Substitutions in a minibinder against a single-stranded DNA-binding protein

The site on this single-stranded DNA-binding protein from Eubacteriales posed a problem of mixed chemistry: hydrophobic side chains on its strands lay among charged and polar ones, so a binder had to cover the former without stranding the latter. All structures were models, and every gain, loss or retention of binding was computed rather than measured.

Target sequence: MNTVNLIGRLTKDPDISFININGESKKIAKYVLAVDRMGSKEADFILCSVIDKGAEWIENNIKKASRIGIVGSIHTSTYEKNGVSVIKTEIKVKEQYFA

Starting binder, 94 residues: DVDYEELAFRQLAARARRAFDDPADLERFLALMREARDDADIYALGVGFNEDGTLTAYVELPVANAGDDEDPETRRLIDEIVDFLAEVIRRRRQ

Predicted starting complex, target first:
Amino acid sequence: MNTVNLIGRLTKDPDISFININGESKKIAKYVLAVDRMGSKEADFILCSVIDKGAEWIENNIKKASRIGIVGSIHTSTYEKNGVSVIKTEIKVKEQYFA
Amino acid sequence: DVDYEELAFRQLAARARRAFDDPADLERFLALMREARDDADIYALGVGFNEDGTLTAYVELPVANAGDDEDPETRRLIDEIVDFLAEVIRRRRQ
């Protein structure tokens, strides 16, 4: 099971672009959610992406500081260069809600 | 109102101050990370050493997908950060 549920605010306006999947161009929205830690001034910053109709919803409704809820799955990738590991962690979003 | 972009950078800077011994390296690192935040929303980077003496660093990329496509500007910034960290590793081995 790989399921994540978050509520947070966008740190800046979402990045809207296109990605090629199986020869088809699909709209993708990328954003960062700030999720406050209870009882603390600190926050966690979570990278999120969503495609197709989810990306259109973000583009049309969501901007910096918007508060949303998401359901998705954690995806990671790693590559190495000159002894340094670069680890990419993001949430591939399946559901999005105004919060 | 919370300025989450600035909060993210302050949290990163606090961690970096613990990780770097040389003030010049810290200053260079923070300059690179501020550029990366402004251009590519890079908010987190861990720096440490594995048991075999290699340096471990990671970067969260707000515009990159797992897989095939990566924004060229984001790739350039990651490469610049990686090259700097590799240089730091090389100097520590001397």
């Amino acid at each position: 099971m790989n399921t994540v549920n978050l509520i947070g605010r966008l740190t800046k306006d979402p990045d809207i672009s296109f990605i090629n999947i199986n020869g088809e161009s699909k709209k993708i929205a990328k954003y960062v959610l700030a999720v406050d830690r209870m009882g603390s001034k600190e926050a966690d910053f979570i990278l999120c992406s969503v495609i197709d109709k989810g990306a259109e919803w973000i583009e049309n409704n969501i901007k910096k500081a918007s508060r949303i809820g998401i359901v998705g799955s954690i995806h990671t990738s790693t590559y190495e260069k000159n002894g340094v590991s670069v680890i990419k962690t993001e949430i591939k979003v399946k559901e999005q809600y105004f919060a | 109102d919370v300025d989450y972009e600035e909060l993210a950078f302050r949290q990163l800077a606090a961690r970096a101050r613990r990780a770097f011994d040389d003030p010049a390296d810290l200053e260079r690192f923070l300059a690179l990370m501020r550029e990366a935040r402004d251009d590519a929303d890079i908010y987190a980077l861990g720096v440490g050493f594995n048991e075999d003496g290699t340096l471990t660093a990671y970067v969260e990329l707000p515009v990159a997908n797992a897989g095939d496509d990566e924004d060229p500007e984001t790739r350039r910034l990651i490469d610049e950060i990686v090259d700097f960290l590799a240089e730091v590793i090389r100097r520590r081995r001397q």

Each mutant was made from and compared with the reference, the best design up to that point. Target residues are labelled as such; all others belong to the binder.

Mutant 1. Methionine in place of Ala8, with aspartate in place of Glu70, left computed binding about level. Met8, in the first helix, rested on target Phe45 as alanine had. The shorter loop residue Asp70 lost the salt bridge to target Lys88, while Asp3 gained one to target Lys64. Neither substitution was kept.

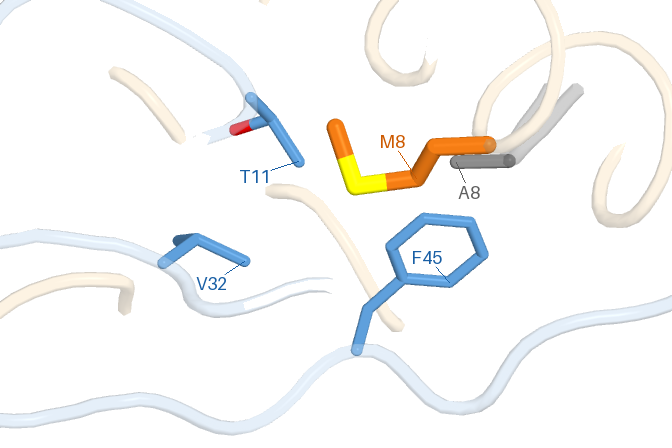
Methionine in place of Ala8 near target Thr11, Val32 and Phe45, with the old side chain gray, the new one orange and target residues blue. The close-ups each come from a single predicted structure, whose polar contacts are dashed; only those that persist from model to model count as bonds in the text.

Mutant 2. Methionine in place of both Ala8 and Arg75 made little difference to computed binding, and neither was kept. Met8 again lay against target Phe45, suggesting room for a longer side chain but little reward. Position 75, in the third helix, had no lasting target contact in either form.

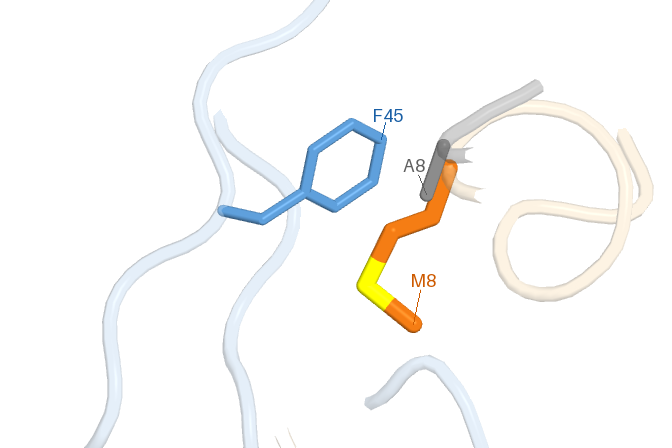
Methionine in place of Ala8 beside target Phe45.

Mutant 3. With glutamine in place of Tyr4 and arginine in place of Asn65, computed binding went down. In the first helix, Tyr4 had spanned target Arg9, Thr11, Ala34, Asp36, Ala43 and Phe45, hydrogen-bonding to the aspartate; glutamine reached only target Thr11 and Ala34. Arg65 left target Ile19. Losing the broad aromatic ring was the likelier cause, though it was not tested alone.

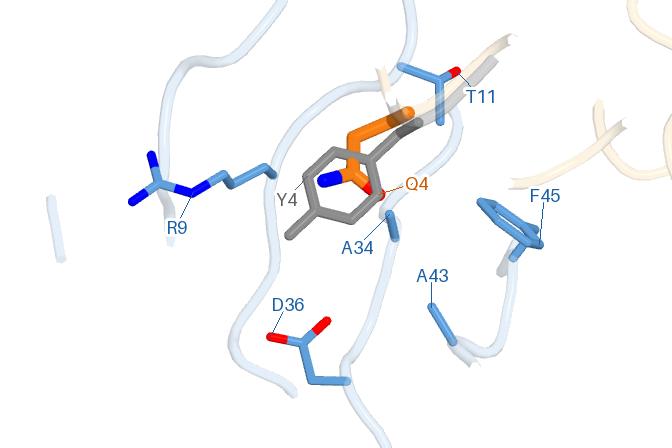
Glutamine in place of Tyr4 among target Arg9, Thr11, Ala34, Asp36, Ala43 and Phe45.

Mutant 4. Aspartate in place of Asn65 gave essentially the same computed binding and was not adopted. This loop residue traded contact with target Ile19 for a salt bridge to target Lys92, but also approached the like-charged target Glu90. Attraction and repulsion may have cancelled.

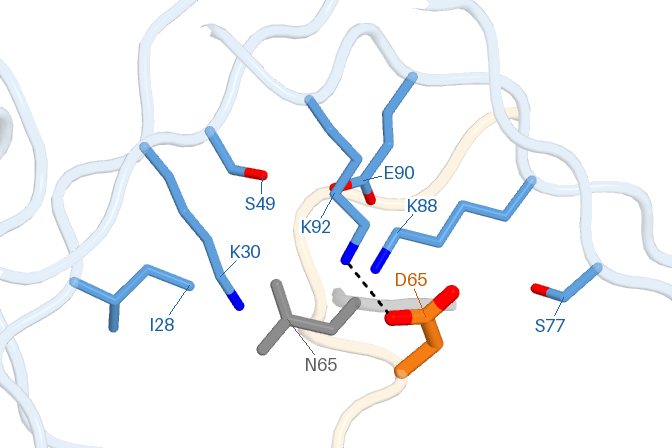
Aspartate in place of Asn65 near target Lys88, Glu90 and Lys92.

Mutant 5. Valine in place of Ala8 sent computed binding sharply down. Alanine had touched target Phe45, but the mutant could not be placed reliably on the target. Since methionine had been tolerated, size alone was an unlikely cause; valine branches next to the backbone, which may have strained the helix or crowded the ring.

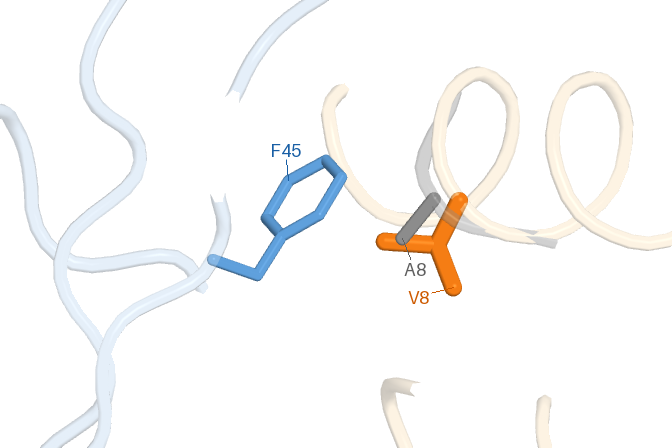
Valine in place of Ala8 with target Phe45.

Mutant 6. Computed binding held roughly steady with valine in place of Leu55, so the reference stood. Leucine, in a loop, had only grazed target Ser85. Valine packed against target Val84 and formed backbone hydrogen bonds with target Gly83 and Ser85, while Ala57 paired with target Ser85 and Ile87. The contacts did not explain why this brought no gain.

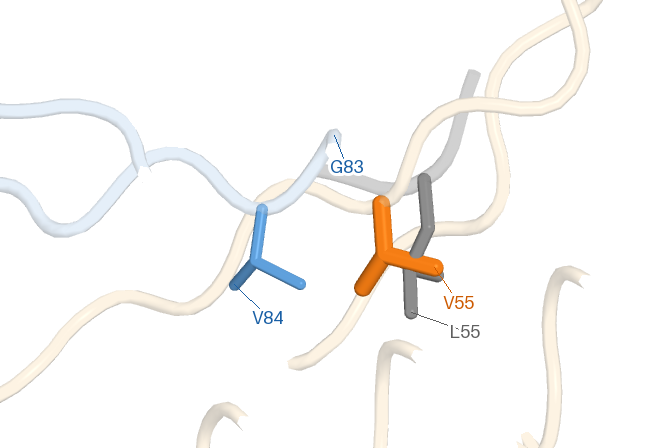
Valine in place of Leu55 beside target Gly83 and Val84.

Mutant 7. Asparagine in place of Leu45 raised computed binding, and this mutant became the reference. Leucine, in the first strand, had made no stable contact, whereas the amide hydrogen-bonded to the backbone of target Phe45. A short polar side chain probably suited this exposed backbone. Elsewhere, Arg15 gained a salt bridge to target Glu42, and Asp79 lost its bridge to target Lys81.

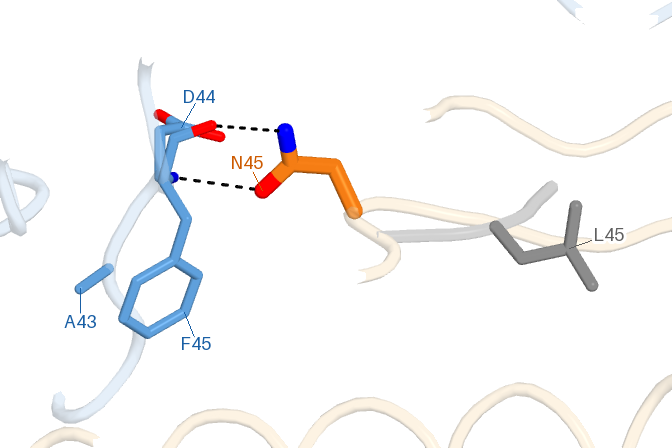
Asparagine in place of Leu45 near target Ala43, Asp44 and Phe45, with the old binder superposed on the new pose.

Mutant 8. Aspartate in place of Asn65, now on the new reference, produced no clear change in computed binding and was set aside. Here asparagine had hydrogen-bonded to target Ser77 and the backbone of target His75; aspartate held only the serine. The loop's varying partners suggested that it was not a firm anchor.

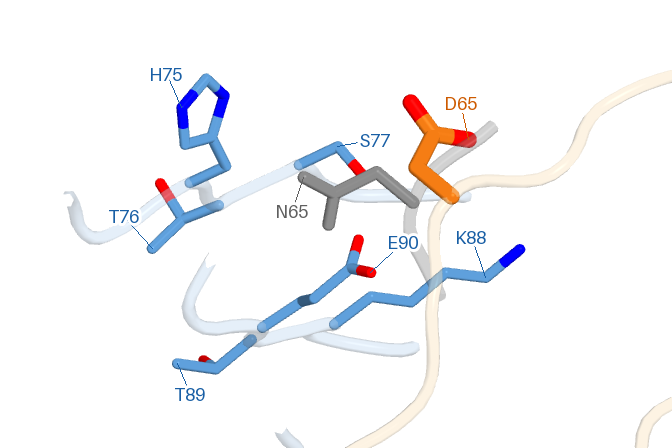
Aspartate in place of Asn65 near target His75, Thr76 and Ser77.

Mutant 9. Computed binding fell with aspartate in place of Leu61. In the second strand, leucine had packed against target Val86 and paired through its backbone with target Ile87 and Thr89. Aspartate merely brushed target Leu47 and Lys88, and Ala57 also lost its backbone pairing. A charged residue that favors strands poorly had probably loosened this hydrophobic seam.

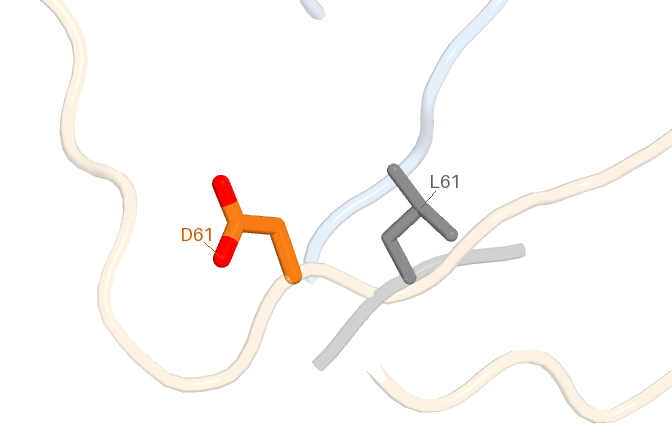
Aspartate in place of Leu61, with the old binder superposed on the new pose and no target residue near enough to draw.

Mutant 10. Phenylalanine in place of Tyr43 left computed binding much as it was and was not retained. This first-strand ring stayed on target Val32 but lost its packing and hydrogen bond with target Thr11. The hydroxyl therefore appeared dispensable.

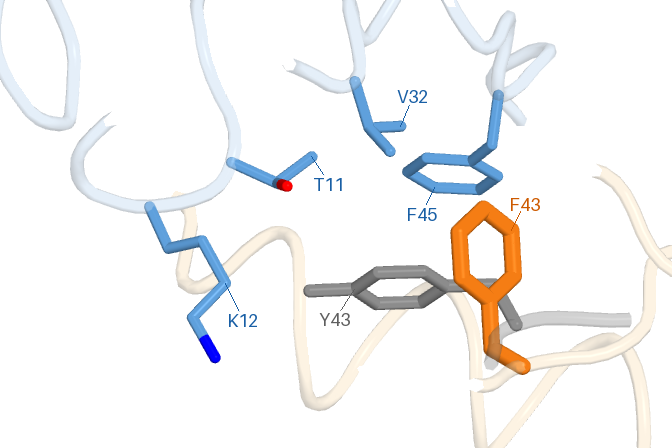
Phenylalanine in place of Tyr43 among target Thr11, Lys12, Val32 and Phe45.

Mutant 11. Valine in place of Tyr58 lowered computed binding. Both side chains met target Ile87 from the second strand, but the smaller valine presumably covered less of it. More distant contacts also lapsed, including the salt bridge from Glu5 to target Lys64.

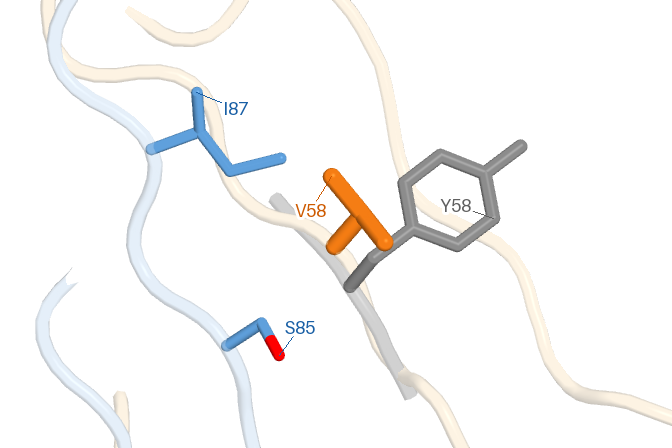
Valine in place of Tyr58 beside target Ser85 and Ile87.

Mutant 12. With asparagine in place of Asp41 and valine in place of Leu55, computed binding went up, and both were carried forward. Loop residue 41 gave up its salt bridge to target Lys12 and retained only glancing contacts. Unlike leucine, Val55 packed against target Val84 and bonded to the backbone of target Gly83 and Ser85, extending the strand pairing. Valine alone had been neutral on the starting design, so the gain could not be assigned to either substitution.

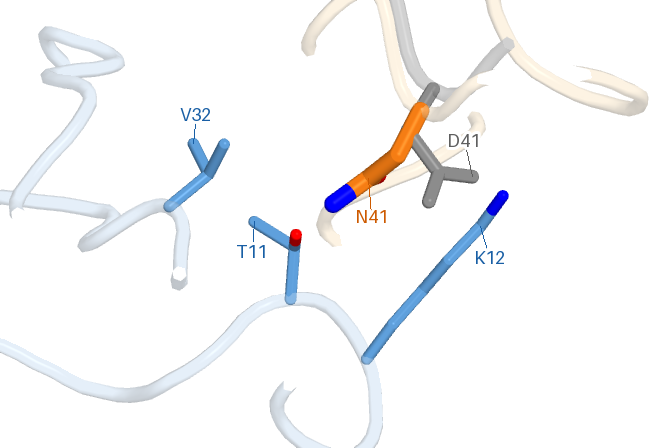
Asparagine in place of Asp41 near target Thr11, Lys12 and Val32.

Mutant 13. Lysine in place of Asn45 brought computed binding down. The hydrogen bond to the backbone of target Phe45 survived, but the binder shifted and Val55 lost its hold on target Gly83 and Val84. That bond was evidently not sufficient; the compact, neutral amide may have fitted better than either lysine or leucine.

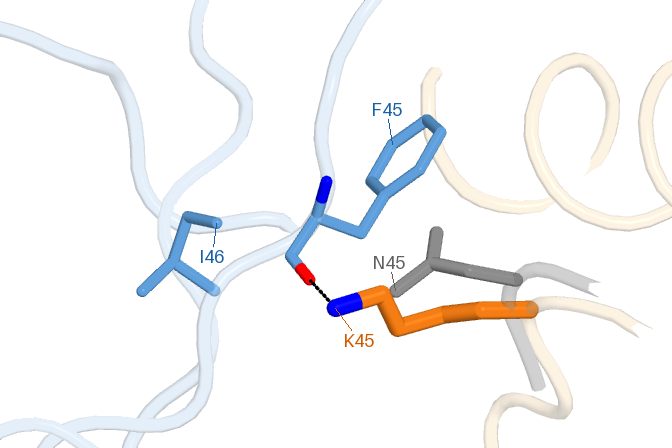
Lysine in place of Asn45 beside target Phe45 and Ile46.

Mutant 14. Computed binding dropped with glycine in place of Ala86. Both made only marginal contact with target Asn82 and Val84, so local contacts offered no explanation. Glycine may have weakened the third helix; farther away, Glu60 lost contact with target Phe45 and Leu47.

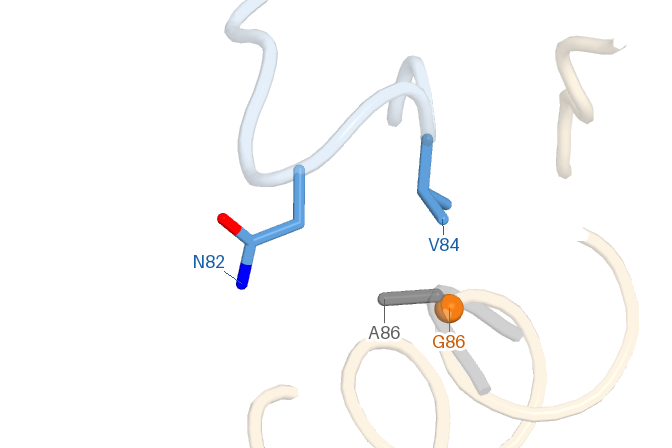
Glycine in place of Ala86 near target Asn82 and Val84.

Mutant 15. Aspartate in place of Ala57, together with glutamine in place of Ala86, drove computed binding far down. The backbone bonds from position 57 to target Ser85 and Ile87 vanished, Gln86 found no steady partner, and the binder moved. Disruption of the paired strand by a charge was plausible, although the glutamine may have contributed.

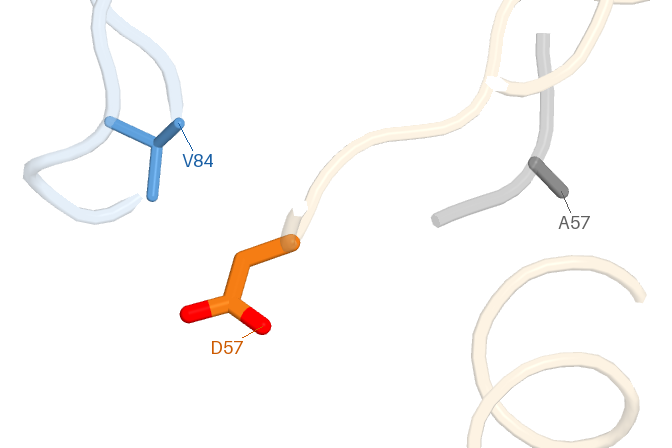
Aspartate in place of Ala57 near target Val84, with the old binder superposed on the new pose.

Mutant 16. Glutamine in place of Leu7 and proline in place of Asp79 together reduced computed binding. Position 7 exchanged hydrophobic packing on target Phe45 for a hydrogen bond to the backbone of target Lys41, and Tyr4 let go of target Asp36. Asp79 had scarcely touched the target, but proline could have distorted the third helix; Asp83 lost its salt bridge to target Lys81. Either substitution might have been responsible.

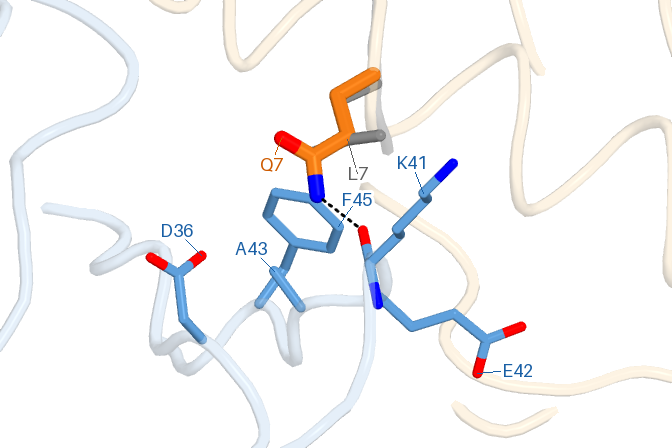
Glutamine in place of Leu7 near target Asp36, Lys41, Glu42, Ala43 and Phe45.

Mutant 17. With threonine in place of Val55, computed binding went down. Despite its similar shape, threonine kept neither the packing on target Val84 nor the backbone bonds, and the neighboring strand changed partners. A hydroxyl probably suited this nonpolar contact less well than a methyl group.

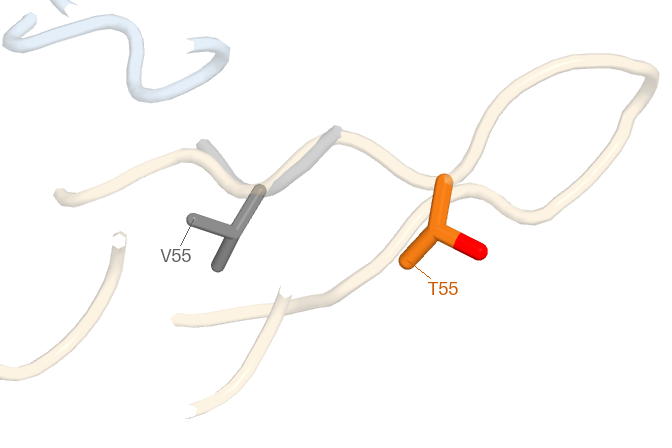
Threonine in place of Val55, with the old binder superposed on the new pose and no target residue within drawing range.

Mutant 18. Methionine in place of Pro62 increased computed binding and was kept. Proline, in the second strand, had touched target Lys30 and Leu47; methionine reached target Ile46, Leu47, Thr89 and Ile91. Its long, flexible side chain probably filled this largely hydrophobic patch better. The binder shifted, and Asn41 gained a hydrogen bond to target Lys30.

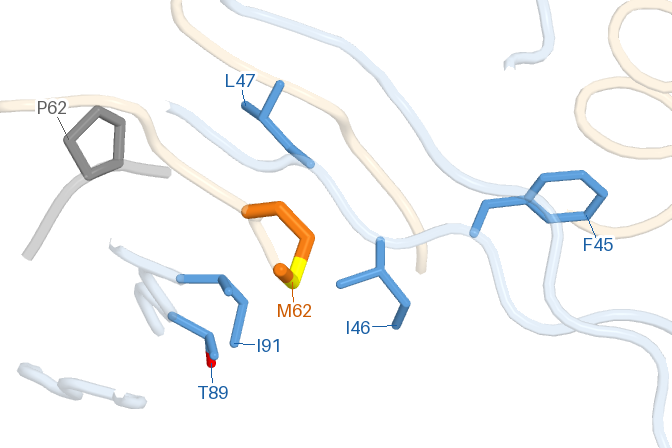
Methionine in place of Pro62 among target Phe45, Ile46, Leu47, Thr89 and Ile91, with the old binder superposed on the new pose.

Mutant 18 was the best design overall, combining Asn41, Asn45, Val55 and Met62. Its predicted binding was far above that of the starting design, and its interface was modelled with confidence.

Final sequence: DVDYEELAFRQLAARARRAFDDPADLERFLALMREARDDANIYANGVGFNEDGTVTAYVELMVANAGDDEDPETRRLIDEIVDFLAEVIRRRRQ

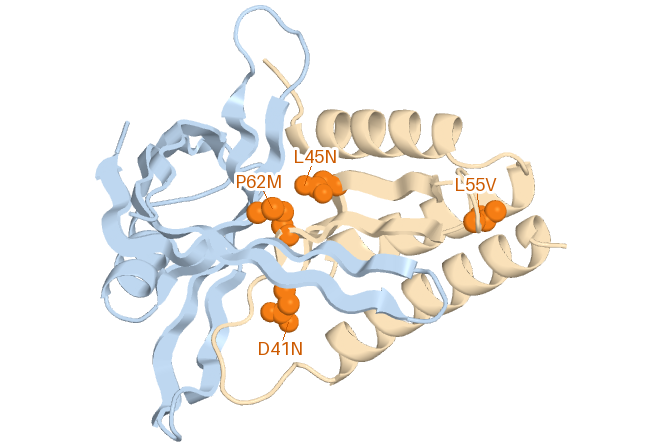
The final complex, with the target pale blue, the binder pale orange and side chains that differ from the start as orange spheres.

The predictions favored a binder that gripped two regions. Around target Phe45, the first helix was best served by an aromatic Tyr4 that also hydrogen-bonded to target Asp36, a hydrophobic Leu7 and a residue 8 without branching near the backbone. Along target Gly83 to Thr89, Ala57, Val59, Leu61 and Val63 supplied backbone pairing, supported by a large Tyr58 on target Ile87 and a long, nonpolar Met62 reaching target Leu47 and Ile91. Asparagine at 45 and valine at 55 were also preferred, although neither held a steady contact in the final pose.

The predictions argued against aspartate in the pairing strand, valine at 8 or 58, lysine at 45, threonine at 55, and glycine or possibly proline in the third helix. Individual salt bridges and the Tyr43 hydroxyl appeared to matter less than hydrophobic coverage and intact backbone pairing.